# An antibody Fv against the DRBM domain of ribonuclease 3

The target was the DRBM domain of ribonuclease 3 from Albidiferax ferrireducens.

Target sequence: DPKTELQEWLQGRKMNLPLYRVVATLGAAHKQTFDVECEIVELNFLERGIGGSRRAGEQAAAAAMLQTLKA

Starting Fv, numbered sequentially along each chain: VH: EVQLVESGGGLVKPGGSLRLSCAASGFTFSNYHMHWVRQTPEKRLEWVATILAVLDITYFPDSVKGRFTISRDNAKNSLYLQMNSLRAEDTAVYYCARGPPRGVRRLYNNMDVWGQGTTVTVSS VL: DIVMTQTPLSLSVTPGQPASISCKSSQRIKQTLGKSRLNWYLQKPGQSPQLLIYYASNRASGVPDRFSGSGSGTDFTLKISRVEAEDVGVYYCMQYRGTKYTFGGGTKVEIK

This is the structural model for those sequences.
């Protein structure tokens, strides 16, 4: 679970939790996609993810952030 | 006045090592992420290292990963690049460059201040 | 890996005339707060690179308004509305993806 893994990575380093924000919703009302930002302010990192729900978008954004952090 | 001054360049044989320094002044060094960028004889710019202001987290491109290390000494306002196993293709002018200040949520400059550079020549 | 391609490689401009430099990326450029993570730098002869434009279109402090940046996605342009002698040098675009930074190959601008 990318959100949980990211939270644990930050907490293990005594850092603030990520900020998640929906920046766009796309598509028809009953078939929307969510464009979500994940931000770690202390590091100046911001990543985006898309999902069929807000939570799925947050998970995608967190996964992208973990990829950036582990590079 | 914000200033970065590199030193430590020179001529070294392939396989050798060299340590570059960058002295910072005119800003709160400990608050800023910092970079090393090199310019090849062909005038290409290549990023070679980043160190974050938070936990001294570091990043490198594959071309130098495992051979170069970056460090900082906030008490001395100094940035360092340790270069090992040098190759001819590492020949370049090496610049230190200032990154954004830590913890800024708004739009920010990146690599907005550069030093004058120090020349590294790797040749037999 | 992302590739940044600049065109033209060199540009010879009559003083007072406009100049336009293209920077194209092999992948969409990432954004912060809706702004592309693409900067432009000028390296004047004998000097270090200096920041001109950040986030594709924002002029850095002290940069004359004859410089403008535009573009999104994969295509970005730097324009100089009227080239002056002090604008001579090599122009570089740069993109960043959090932990990775890639420069374009450079465009040399000179006065004819």
């Amino acid at each position: 679970d990318p959100k949980t893994e990211l939270q644990e990575w930050l907490q293990g380093r005594k850092m603030n939790l990520p900020l998640y924000r929906v920046v766009a919703t796309l598509g028809a009302a009953h078939k929307q996609t969510f464009d979500v930002e994940c931000e770690i302010v202390e590091l100046n990192f911001l990543e985006r993810g898309i999902g069929g729900s807000r939570r799925a978008g947050e998970q995608a954004a967190a996964a992208a952030m973990l990829q950036t952090l582990k590079a | 006045e914000v200033q970065l001054v590199e030193s430590g360049g020179g001529l070294v044989k392939p396989g050798g090592s060299l340590r570059l320094s960058c002295a910072a002044s005119g800003f709160t060094f400990s608050n800023y992420h910092m970079h090393w960028v090199r310019q090849t004889p062909e005038k290409r710019l290549e990023w070679v290292a980043t160190i974050l202001a938070v936990l001294d987290i570091t990043y490198f491109p594959d071309s130098v990963k495992g051979r170069f290390t970056i460090s900082r000494d906030n008490a001395k306002n100094s940035l360092y690049l340790q270069m090992n196993s040098l190759r001819a293709e590492d020949t370049a002018v090496y610049y230190c460059a200032r990154g954004p200040p830590r913890g800024v949520r708004r739009l920010y400059n990146n690599m907005d201040v550069w030093g004058q550079g120090t020349t590294v020549t790797v040749s037999s | 890996d992302i590739v940044m391609t600049q065109t033209p490689l060199s540009l010879s401009v009559t003083p007072g005339q406009p100049a336009s430099i293209s920077c194209k990326s092999s992948q969409r450029i990432k954004q912060t707060l809706g702004k592309s993570r693409l900067n432009w730098y000028l390296q004047k002869p004998g000097q270090s690179p200096q920041l001109l434009i950040y986030y594709a279109s924002n002029r850095a402090s002290g940069v004359p308004d004859r410089f403008s940046g535009s573009g999104s996605g994969t295509d970005f342009t730097l324009k100089i509305s009227r080239v002056e002698a002090e604008d001579v040098g090599v122009y570089y675009c740069m993109q960043y993806r959090g932990t990775k930074y890639t420069f374009g190959g450079g465009t040399k601008v000179e006065i004819k």

All structures and binding effects described here were computed rather than measured.

## Heavy Gly103, light Lys35 and heavy Tyr59

Where heavy G103T was made, in CDR-H3, predicted affinity slipped below that of the starting template. Glycine had only grazed target Val41, Glu42 and Asn44, and the variant could not be placed reliably on the target. A branched side chain may have crowded the loop.

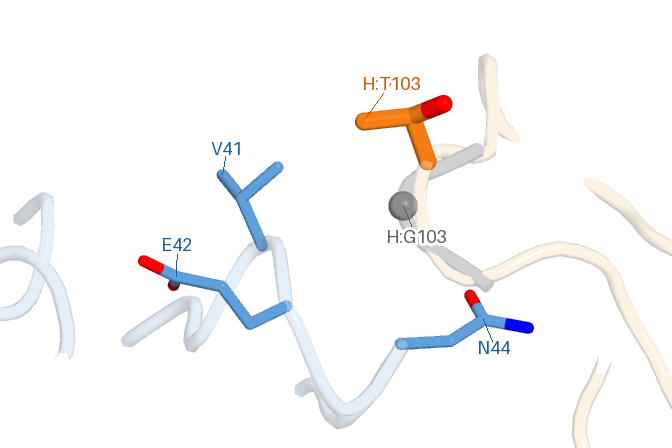
Heavy G103T, with the old residue in gray, the new in orange, and target Val41, Glu42 and Asn44 in blue. The close-ups each come from a single predicted structure, whose polar contacts are dashed; the text counts only contacts that most of the models share.

Light K35R, in CDR-L1, was predicted to be detrimental to binding relative to the template. Lysine had made no lasting target contact, and the variant's binding position was uncertain, so the contacts did not explain the loss.

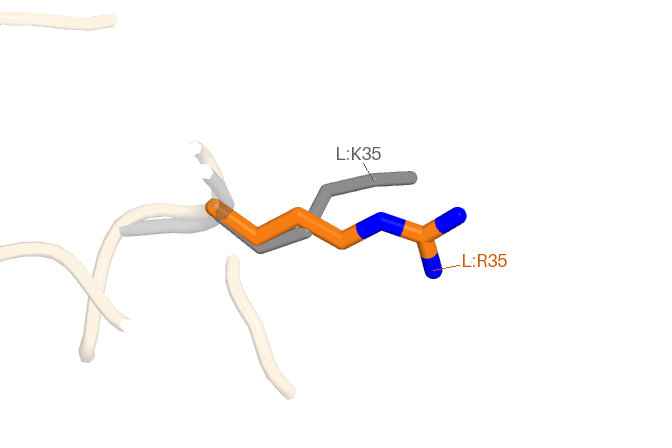
Light K35R, laid onto the template's pose, with no target residue close enough to draw.

Modelled binding strength for heavy Y59K, in CDR-H2, seemed lower than for the template. Tyrosine had rested against target Phe45 and Ala71. No dependable complex emerged with lysine, whose flexible, charged side chain was probably a poor replacement for a ring on this nonpolar patch.

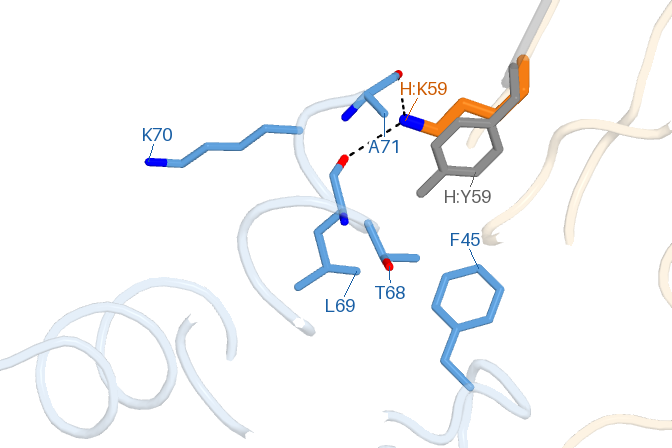
Heavy Y59K with target Phe45, Leu69 and Ala71.

Where heavy Y59G and G103S were made together, computed affinity fell. The variant had no trustworthy pose. Removing the ring beside target Phe45, or adding a side chain near target Val41, could each have been responsible.

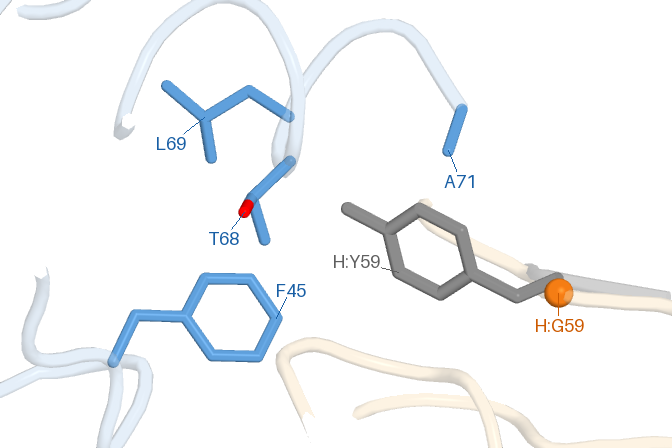
Heavy Y59G, laid onto the template's pose, with target Phe45, Leu69 and Ala71.

Heavy G103A was also expected to harm binding, so the template stayed unchanged. Again the complex was poorly defined. That even a methyl group was unfavorable suggested a need for glycine's small size or its unusual backbone freedom.

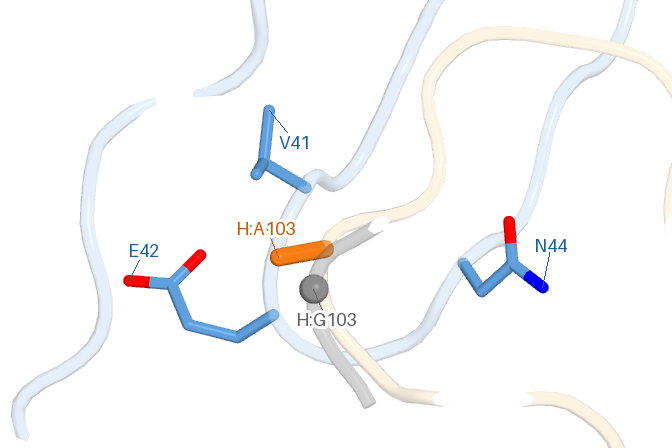
Heavy G103A with target Val41, Glu42 and Asn44.

## The loops around target Trp9, Asn44 and Phe45

Predicted binding for heavy L55A with I57L, both in CDR-H2, was stronger than for the template. Ala55 gave up leucine's contact with target Arg13, while Leu57 stayed against target Trp9. Heavy Tyr59 moved from target Phe45 to Leu69, heavy Val104 met target Val41, and heavy Arg105 exchanged its salt bridge to target Glu39 for a backbone hydrogen bond to Asn44. The gain may have reflected this wider resettling. Both substitutions entered the template.

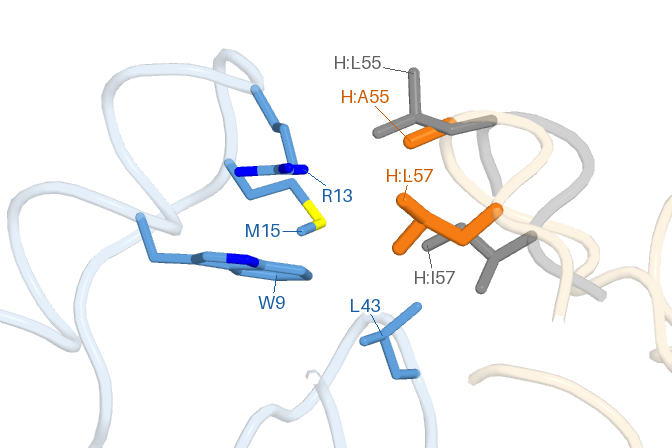
Heavy L55A and I57L with target Trp9, Arg13, Met15 and Leu43.

Where heavy N110S in CDR-H3 and light G98A in CDR-L3 were made, modelled affinity climbed, and both were carried forward. Heavy position 110 had no steady target contact before or after. Light Gly98 had merely brushed target Thr68, whereas alanine lay against Phe45. Heavy His33 gained a hydrogen bond to target Asn44, though heavy Arg105 lost its own. Covering the aromatic ring with a methyl group plausibly helped, but the trial did not separate the substitutions.

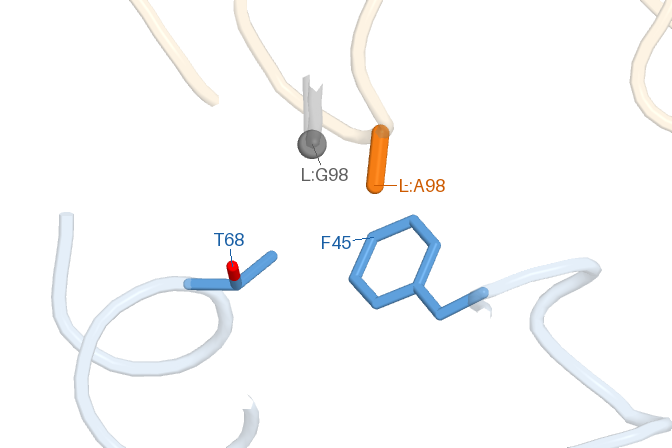
Light G98A with target Phe45 and Thr68, the old binder laid onto the new pose.

Heavy V104L in CDR-H3, together with the reversion light A98G, was predicted to be strongly detrimental relative to the template. The backbone hydrogen bond from heavy Val104 to target Asn44 gave way to glancing contacts, and heavy His33 also lost Asn44. Light position 98 and heavy Tyr59 both left target Phe45. The longer leucine, the missing methyl group or both may have unsettled this central region.

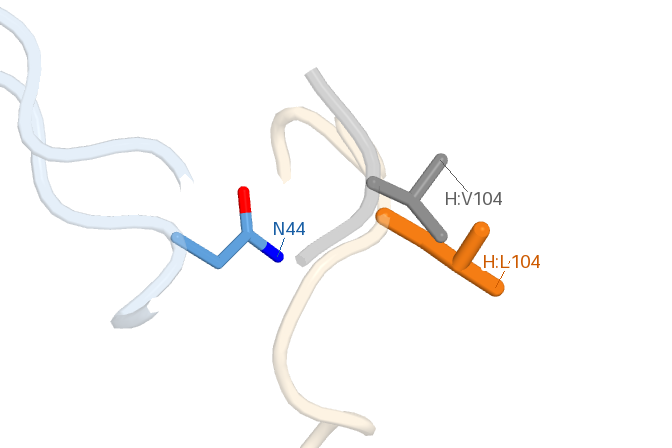
Heavy V104L with target Asn44.

Computed binding strength for light K35R, tried again in this newer background, seemed level with the template, and the substitution was not kept. Neither side chain engaged the target steadily. The backbone of light Gln31 gained a hydrogen bond to target Arg48, perhaps offsetting those lost from heavy Val104 to target Asn44 and from heavy Tyr108 to target Glu39. The effect of this substitution apparently depended on the surrounding sequence.

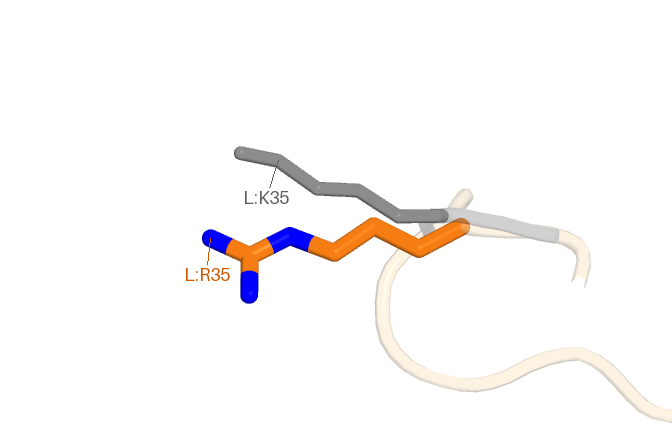
Light K35R, with no target residue near enough to show.

Where heavy L52M was made, in CDR-H2, predicted affinity rose, and the variant became the template. Methionine lay against target Leu43 and Phe45 just as leucine had, while light Lys30 gained a hydrogen bond to the backbone of target Leu46. The unbranched, flexible side chain may have fitted the same hydrophobic surface more closely.

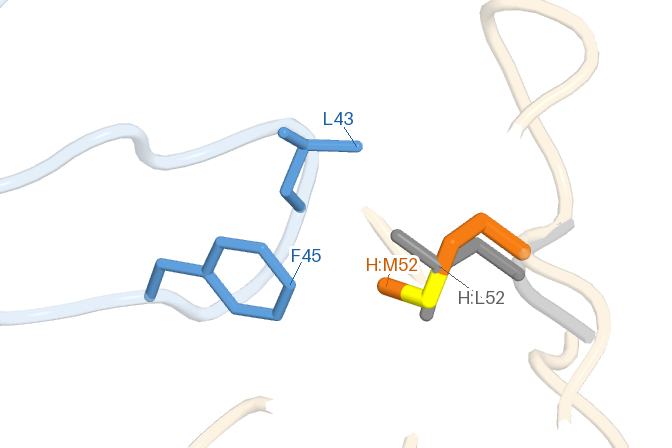
Heavy L52M with target Leu43 and Phe45.

## CDR-H3 and the strand bearing target Glu37 and Glu39

Heavy Y108W in CDR-H3, with light L33K in CDR-L1, was expected to weaken binding relative to the template. Tyrosine had hydrogen-bonded to target Glu39 and contacted Asn44, Phe45 and Leu46; tryptophan, bulkier and without the hydroxyl, kept only Asn44. Light Leu33 had skimmed target Arg21, and lysine added only faint contacts with target Glu37 and Glu39. Losing the tyrosine was a plausible cause, though not an isolated one.

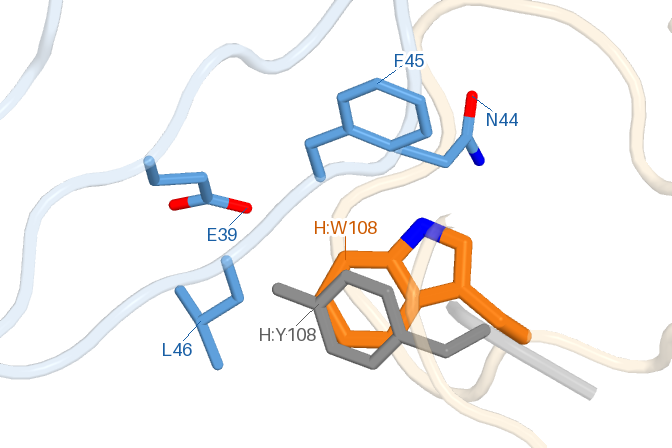
Heavy Y108W with target Glu39, Asn44, Phe45 and Leu46.

Modelled binding strength for heavy R105L, in CDR-H3, was far lower than for the template. Arginine had done two jobs, lying against target Leu19 and Val41 while forming a salt bridge with Glu39. Leucine, shorter and uncharged, scarcely reached Glu39. The salt bridge from heavy Arg106 to target Glu37 and the hydrogen bond from heavy His33 to target Asn44 also disappeared, suggesting that Arg105 helped position the whole loop.

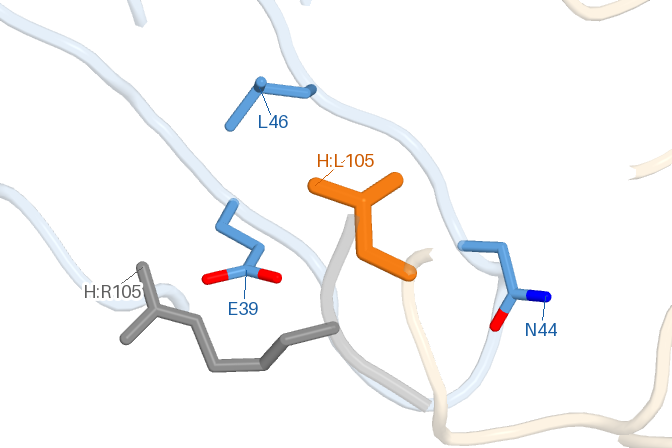
Heavy R105L with target Glu39, Asn44 and Leu46, the old binder laid onto the new pose.

Where heavy G103W and R106K were combined, computed affinity dropped sharply. In the template, the glycine backbone hydrogen-bonded to target Val41 and Asn44; tryptophan only grazed Val41 and Glu42. Heavy Arg106, although near the like charge of target Arg21, had paired with Glu37 and bonded through its backbone to Glu39. Lysine kept the charge but neither interaction. Either substitution could have contributed, and the result agreed with the earlier glycine replacements.

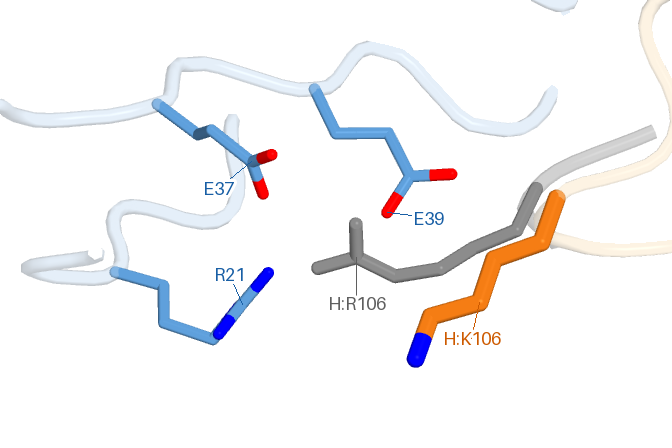
Heavy R106K with target Arg21, Glu37 and Glu39.

## The target's C-terminus and Asn44

Heavy Y59F with V104N was predicted to be detrimental relative to the template. Phenylalanine contacted target Phe45 and Leu69 but lacked tyrosine's contact with Ala71 and its hydrogen bond to the Leu69 backbone. Heavy Asn104 preserved the backbone bond to target Asn44, yet neighboring heavy Arg105 left target Leu19 and Val41. The missing hydroxyl or the altered CDR-H3 packing might have explained the decline.

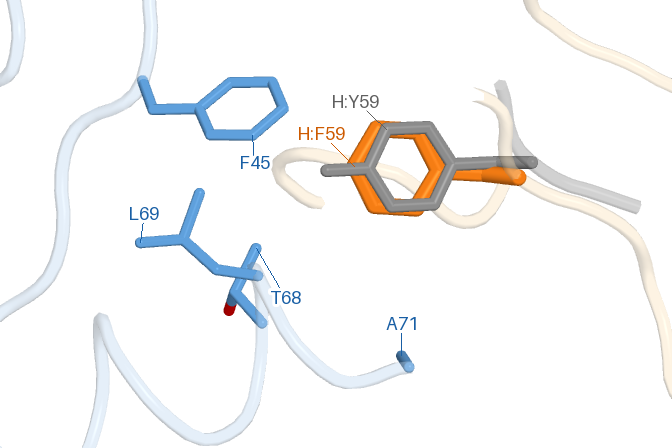
Heavy Y59F with target Phe45, Leu69 and Ala71.

Computed binding for heavy Y59R with P101D, the latter in CDR-H3, seemed weaker than for the template. Arginine hydrogen-bonded to the backbones of target Leu69 and Ala71 but did not cover Phe45. Aspartate retained proline's backbone bond to target Asn44, while heavy Gly103 lost its own, and heavy Leu57 shifted from target Trp9 and Leu43 to Phe45. Extra polar bonding perhaps could not repay the loss of an aromatic ring or of proline's rigidity.

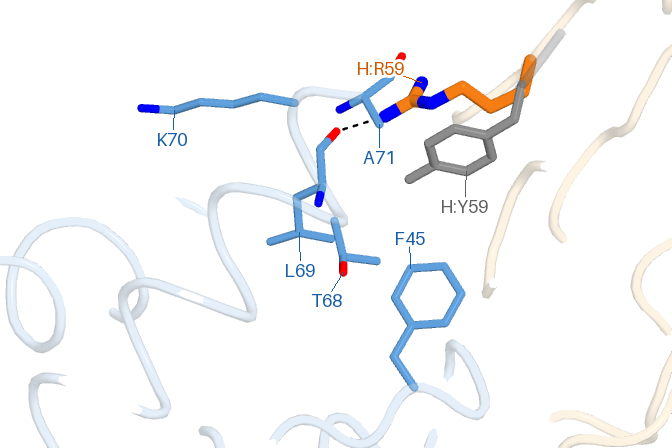
Heavy Y59R with target Phe45, Leu69 and Ala71.

## The interface as a whole

The best design carried heavy L52M, L55A, I57L and N110S with light G98A. It was predicted to bind far better than the starting Fv, and its interface was modelled with moderate confidence.

Final Fv: VH: EVQLVESGGGLVKPGGSLRLSCAASGFTFSNYHMHWVRQTPEKRLEWVATIMAVADLTYFPDSVKGRFTISRDNAKNSLYLQMNSLRAEDTAVYYCARGPPRGVRRLYNSMDVWGQGTTVTVSS VL: DIVMTQTPLSLSVTPGQPASISCKSSQRIKQTLGKSRLNWYLQKPGQSPQLLIYYASNRASGVPDRFSGSGSGTDFTLKISRVEAEDVGVYYCMQYRATKYTFGGGTKVEIK

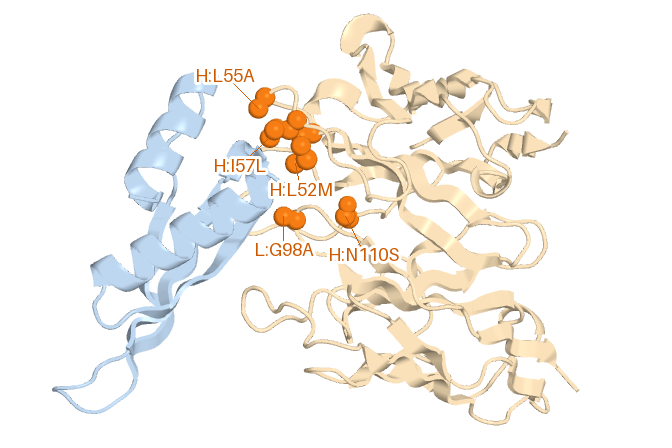
The final complex, with the target pale blue, the binder pale orange and the substituted side chains as orange spheres.

The predictions favored a CDR-H3 whose backbone bonded to target Asn44, supported by heavy His33, with arginines at heavy 105 and 106 facing target Glu39 and Glu37, and tyrosine at heavy 108. Over target Trp9, Leu43 and Phe45 they favored nonpolar cover: methionine at heavy 52 and, on evidence from paired substitutions, leucine at heavy 57 and alanine at light 98. Tyrosine at heavy 59 supplied both a ring and a hydrogen bond.

The clearest things to avoid were adding a side chain at heavy 103, exchanging heavy Arg105 for a shorter nonpolar residue, and replacing the ring of heavy Tyr59 with a charge. Changes at heavy 101, 104, 106 and 108 were also disfavored, but were tried only alongside other substitutions.